An arginine on a helix of the target, a nucleotidyltransferase domain-containing protein from a Deltaproteobacteria bacterium, hydrogen-bonds to both CDR1 and the framework of the starting nanobody. Nearby, CDR2 covers a largely nonpolar surface formed by that helix and neighbouring strands.

Target sequence: MPRALLVDVFGSEAKGKARCGSDIDVAVLLREDCENRPDYLELKVELERALDKDVDLVILNDASEVLKHQVRTDGKIIYEIDPELTKKWILRSRKMYEDYLHLHRIFMKKLYQQHGLEDG

Starting nanobody: QVQLVESGGGLVQAGGSLRLSCGASGTSRGFLVMGWYRQASGKQRELVASIHVLGLTEYADSVKGRFTISRDNAKNTVYLQMNSLKPEDTAVYYCKADLYIRGGYDEYWGQGTQVTVSS

The predicted pose of the binder on its target:
């Protein structure tokens, strides 16, 4: 039974800036309907054996919208089970990040208005 | 030096089953992807099934529901269970394994094992 839909390398390794012996940042998107979701440490160990590096593992299903944005913009896909599922996830994740930015901008505008009255 | 050693090929009657095994030696590293390809006489080599280190699988349409790929990461071994074999499955079956390197991977191939399905 497949355990992951997408495996992605990001951060310094994806940018070609990794130094010998440094950790590699790996992002994994897991199947949502998997009854036996893999243990974090089990996934990390399996990836470390395959990549021959210490792995900083991110589970995308649980990641913040900011972290998902970083993975989308900096990452390189090293495996995907179905490109259409990857595309769907990317589109949804980008929309959620854009909504986050919109709400953040509204919140910051309200804070500026409050502090601007104090200086005024 | 990495070597892939295949076993389990042979002659079998249509409707029968075979299990192919491919073990890797010469490294303690895991492989990102392991899989099976086949080449029938006069045809191009084609993917039969592949399995990633995290268990993600891919199958050729012609074998879905009949063949099952699995791997044992601790043994660096990949298996292909072939059920309901047809004469059209007759081919040389090759094991392939991909070892991650920065920016890509190194490919390793087995020597091939003959599978012949008689009618």

All structures are computed, and each effect on binding is a judgement drawn from the modelled interface, not a measurement. Each mutant is made from, and compared with, the best nanobody so far, called the template.

R102Q replaces a CDR3 arginine that hydrogen-bonds to the backbone of target Gly16 and Ala18. When it is introduced into the template, predicted binding is essentially unchanged. Gln102 rests against target Glu13 instead, suggesting that those bonds contribute little. The template is retained.

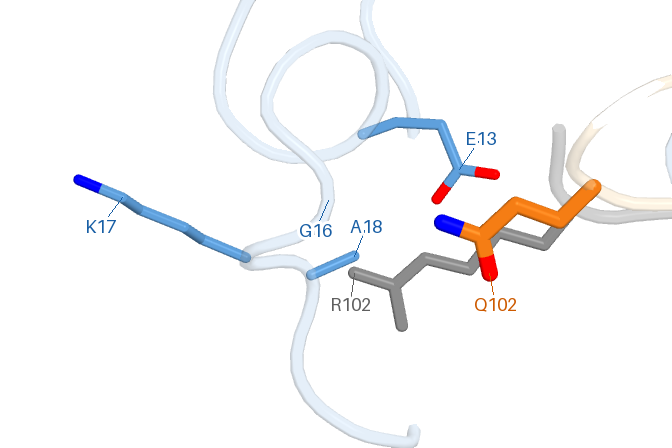
R102Q beside target Glu13, Gly16 and Ala18, with the old side chain gray, the new one orange and target residues blue. Dashes in these pictures mark polar contacts in a single prediction; the discussion ignores those that don't recur across predictions.

V53A shortens a CDR2 valine lying against target Glu46 and Ala50. Grafting it onto the template loosens the predicted grip. The mutant cannot be placed reliably, perhaps because alanine is too small to fill the space against the helix.

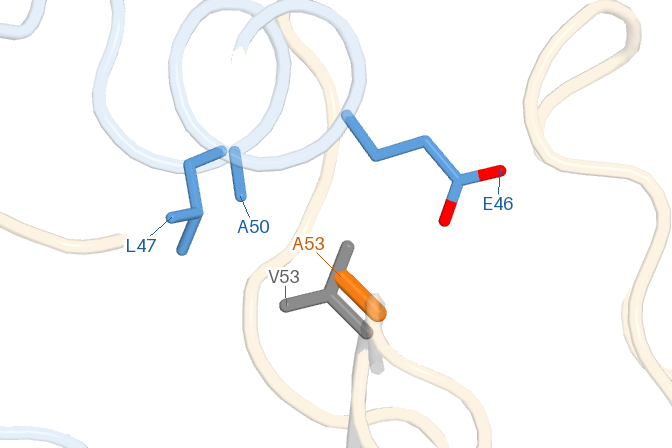
V53A with target Glu46, Leu47 and Ala50.

G30S/L56S/R102G alters a glycine bonded backbone to backbone with target Arg49, a leucine touching target Ala4 and Tyr79, and the CDR3 arginine. In this mutant the modelled interaction is preserved, and the template stands. Ser30 adds hydrogen bonding to Arg49, Ser56 keeps only Tyr79, and Gly102 grazes target Glu13, while binder Tyr105 bonds to the backbone of target Ile78. Gains and losses may cancel.

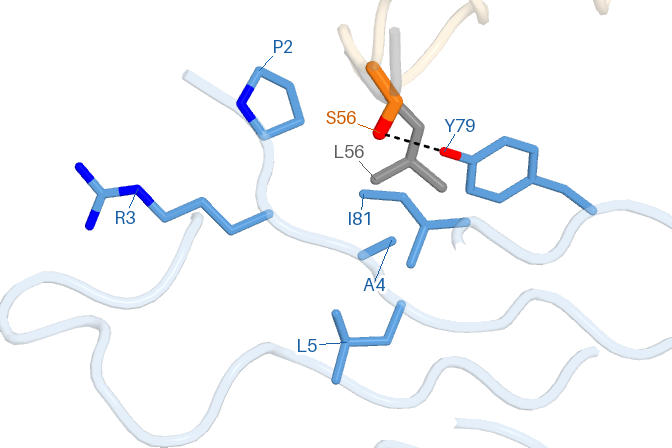
L56S with target Ala4 and Tyr79.

R29Y replaces a CDR1 arginine that bonds to the backbone of target Ala50 and lies against target Asp52. It is expected to weaken the complex. No dependable pose emerges; a rigid ring may fit here less well than a flexible polar chain.

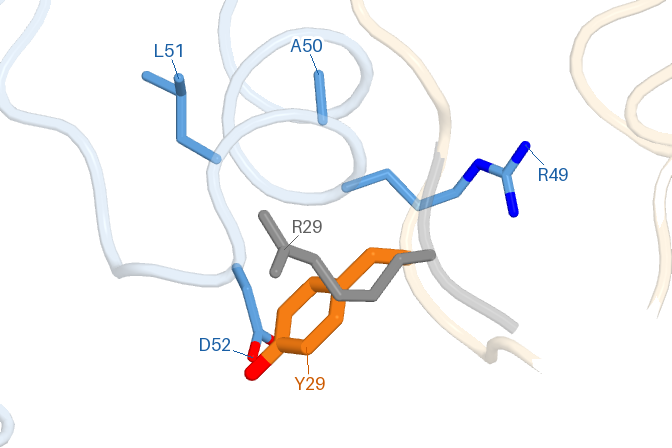
R29Y, overlaid on the template's pose, near target Ala50 and Asp52.

V33I/H52F/L56S changes a valine without steady contact, a histidine against target Tyr79, and the leucine touching target Ala4 and Tyr79. When these enter the template, predicted binding improves greatly, and the mutant becomes the new template. Phe52 spans target Ala4, Val7 and Tyr79, Ser56 bonds to the Ala4 backbone, and Ile33 brushes Tyr79. Fuller nonpolar packing beside a new hydrogen bond is a plausible cause, although no replacement is isolated.

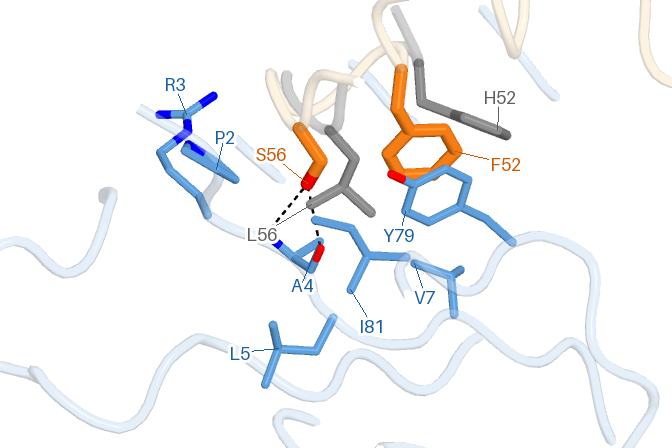
H52F and L56S with target Ala4, Val7 and Tyr79.

In L54E/S56Y/R102K, the outgoing leucine sits among target Ala4, Val28, Leu43 and Leu47, the serine bonds to Ala4, and the arginine now forms a salt bridge with target Glu13. Grafting these onto the template sharply loosens its computed grip. No reliable pose remains. Burying a carboxylate among nonpolar residues is probably costly, and tyrosine may crowd the serine's site.

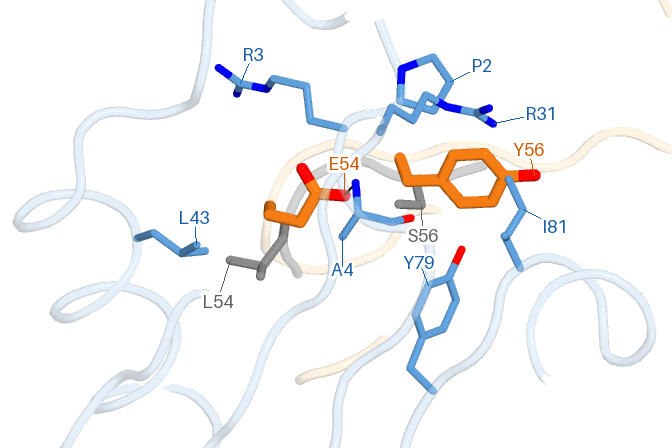
L54E and S56Y with target Ala4, Leu43 and Tyr79.

F52Y/L54R/S56T changes the CDR2 residues covering the target patch around Ala4, Leu43 and Tyr79. In this mutant the predicted interaction is weakened. The nanobody moves elsewhere, with Arg54 forming salt bridges to target Glu98 and Asp99, Tyr52 bonding to target Arg92, and Thr56 skimming target Lys95. The original patch presumably disfavors the added charge and polarity.

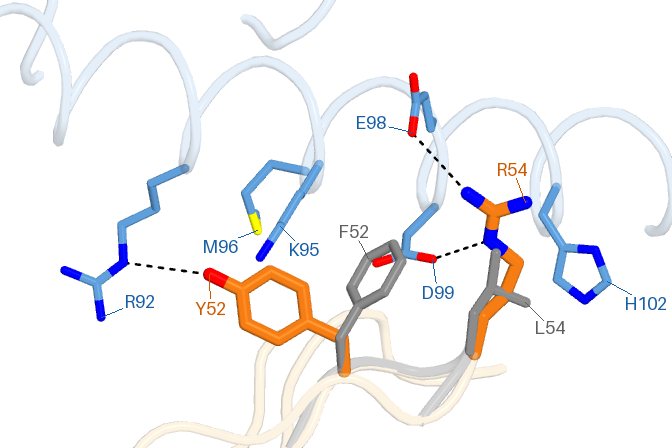
F52Y and L54R, with the old binder overlaid on the new pose, near target Arg92, Glu98 and Asp99.

F52D removes the ring that covers target Ala4, Val7 and Tyr79. This replacement is expected to weaken the complex severely. The mutant finds no convincing placement, consistent with a short, charged side chain being unsuited to this hydrophobic surface.

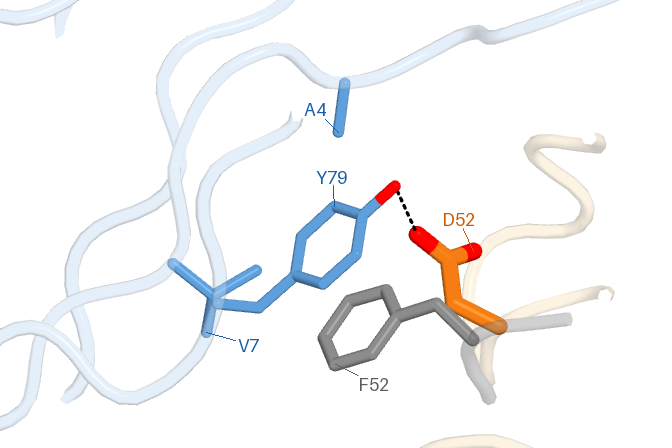
F52D with target Ala4, Val7 and Tyr79.

G30S, now alone, replaces the glycine whose backbone bonds to that of target Arg49. When it is introduced, predicted binding improves, and it is carried forward in the template. Ser30 keeps the backbone bond, adds hydrogen bonding to Arg49 and nestles against Arg49 and Ala50 on the target helix. These gains apparently outweigh the lost contact between binder Val53 and target Glu46.

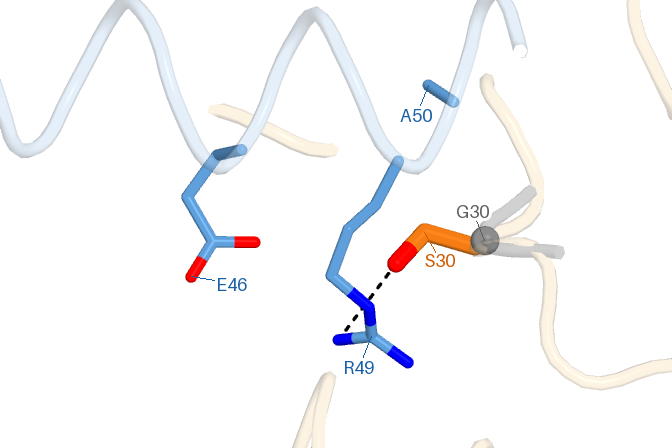
G30S with target Glu46, Arg49 and Ala50.

R29Q replaces the arginine contacting target Ala50 and Asp52. Grafting it onto the template leaves the modelled grip about the same, and it is not adopted. Gln29 maintains both contacts, so a positive charge seems unnecessary, although binder Ser30 and Asn73 lose hydrogen bonding to target Arg49.

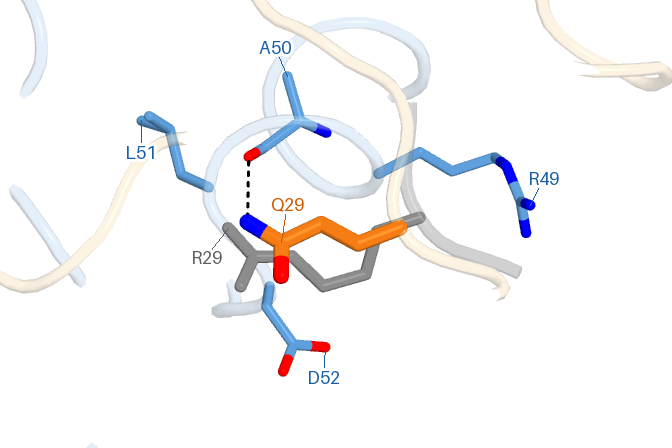
R29Q with target Arg49, Ala50 and Asp52.

S30E/S56W/Y100F replaces the serines bonded to target Arg49 and Ala4, and a CDR3 tyrosine that bonds to target Glu13 and touches target Leu51. In this mutant the computed interaction is much weaker. The pose shifts: Trp56 spreads over the nonpolar patch and Phe100 meets target Val9, but Glu30 leaves Arg49, and binder Ser28 and Arg29 lose their hold on the target. The new packing seemingly cannot compensate for dislodging CDR1.

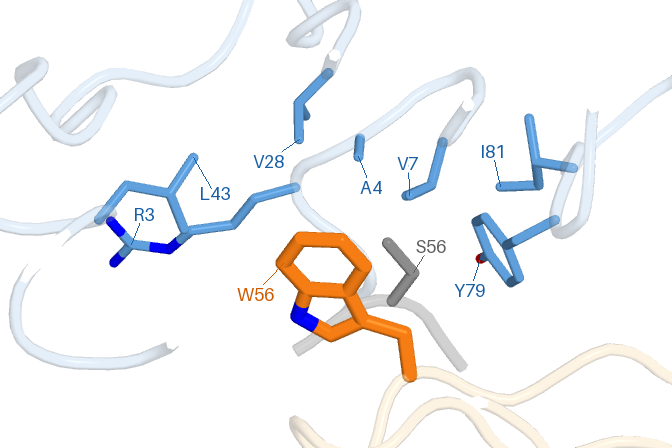
S56W with target Ala4, Val7, Val28, Leu43 and Tyr79.

E58N neutralizes a CDR2 glutamate that has no persistent target contact. It is expected to weaken the complex greatly. The nanobody no longer adopts a well-defined pose, a result the contacts do not explain.

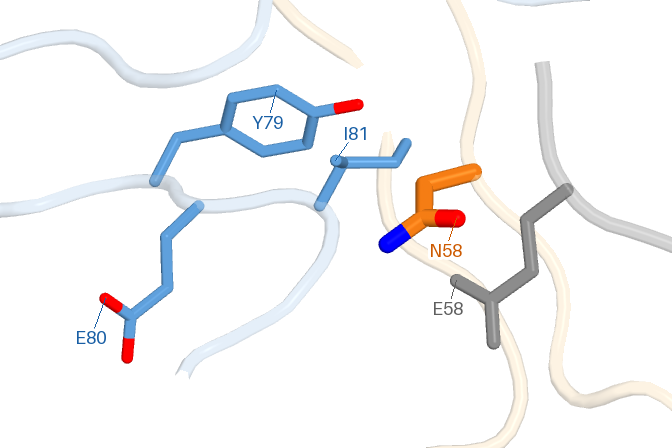
E58N with target Tyr79, Glu80 and Ile81.

T57E/Y100W/Y105L changes a threonine grazing target Arg3 and Ile81, the tyrosine bonded to target Glu13, and a tyrosine without a steady partner. When these are introduced, predicted binding is essentially unchanged, and the template is kept. Glu57 forms a salt bridge with Arg3, while Trp100 lies against target Leu51 and Ile78 but gives up the Glu13 bond, possibly an even trade. Leu105 remains unengaged.

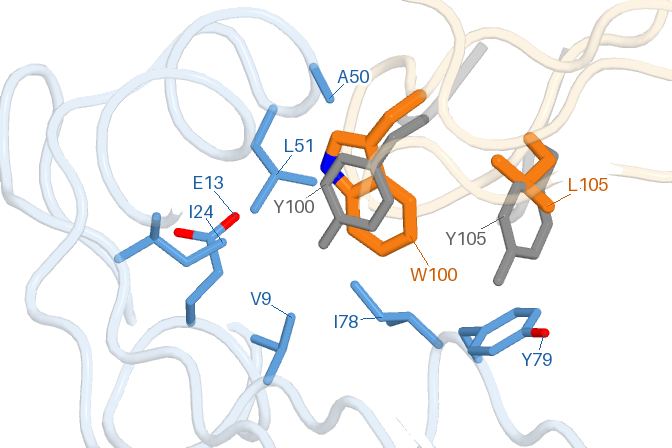
Y100W and Y105L with target Glu13, Leu51 and Ile78.

S28Q/S30I/L54M replaces the CDR1 serines bonded to target Arg49 and the leucine in the nonpolar patch. Grafting these onto the template greatly loosens its predicted grip. Gln28 and Ile30 touch Arg49 without hydrogen bonds, binder Asn73 releases target Glu46 and Arg49, and Met54 keeps the patch except for target Ala4. Disruption of the polar network is a likely cause, though methionine may contribute.

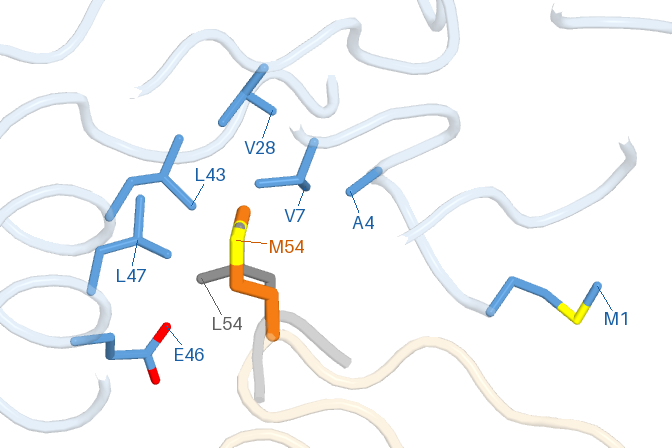
L54M with target Val28, Leu43 and Leu47.

S56A/I101S/Y105N alters the serine bonded to the backbone of target Ala4, along with CDR3 residues lacking stable contacts. In this mutant the modelled interaction is weakened. Ala56 still touches target Tyr79, and Ser101 and Asn105 find no partners. The lost hydrogen bond could be responsible, as could an altered CDR3 conformation.

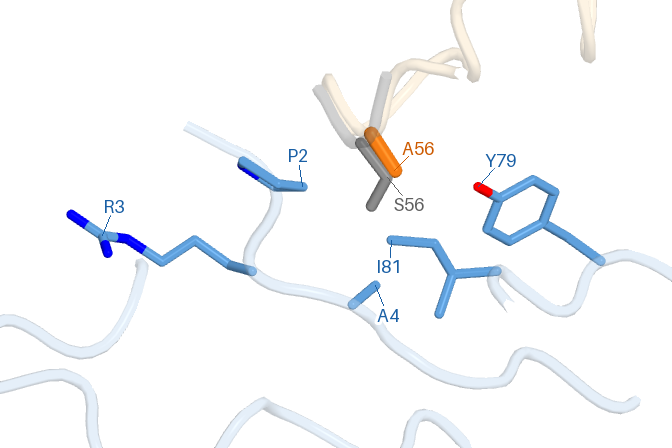
S56A with target Ala4 and Tyr79.

R102G removes the side chain reaching the backbone of target Gly16 and Ala18. It is expected to leave the complex about as stable, and the template stays. Gly102 only brushes target Glu13, again suggesting that the arginine's contacts are dispensable.

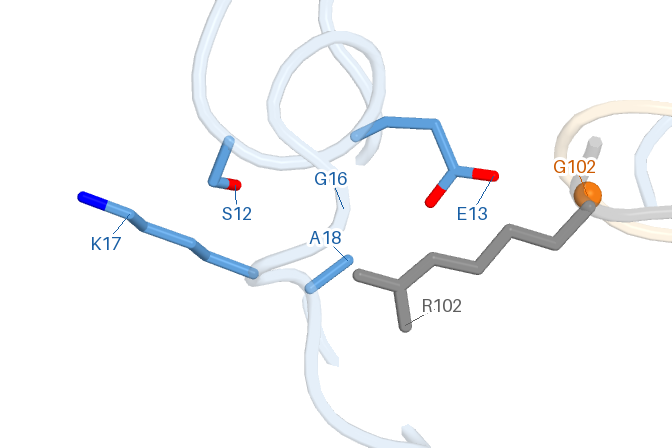
R102G with target Glu13, Gly16 and Ala18.

The best design carries G30S/V33I/H52F/L56S. It is predicted to bind far better than the starting nanobody, with moderate confidence in the modelled interface.

Final sequence: QVQLVESGGGLVQAGGSLRLSCGASGTSRSFLIMGWYRQASGKQRELVASIFVLGSTEYADSVKGRFTISRDNAKNTVYLQMNSLKPEDTAVYYCKADLYIRGGYDEYWGQGTQVTVSS

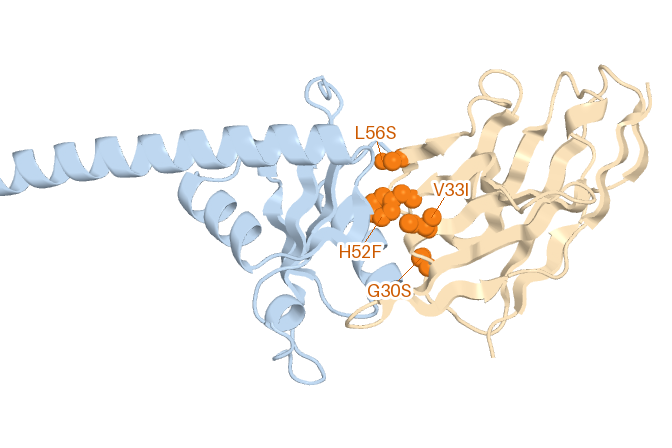
The final complex, with the target pale blue, the binder pale orange and the side chains of G30S/V33I/H52F/L56S as orange spheres.

The predictions favor a binder that combines nonpolar packing from CDR2 with hydrogen bonding from CDR1. Hydrophobic Phe52 and Leu54 cover the target surface formed by Ala4, Val7, Val28, Leu43, Leu47 and Tyr79, and valine is preferred to alanine at binder position 53. Small hydroxyl side chains suit binder positions 30 and 56, bonding to target Arg49 and the Ala4 backbone respectively, while binder Ser28 and Asn73 also engage Arg49. Binder position 29 accepts flexible, polar arginine or glutamine, position 102 is permissive, and position 100 tolerates tryptophan in the combination tried.

The predictions disfavor aspartate at binder position 52, tyrosine at 29 and, for reasons unknown, asparagine in place of Glu58. Charge at 54 and bulky side chains at 30 or 56 also appear best avoided, although that evidence comes only from combined replacements.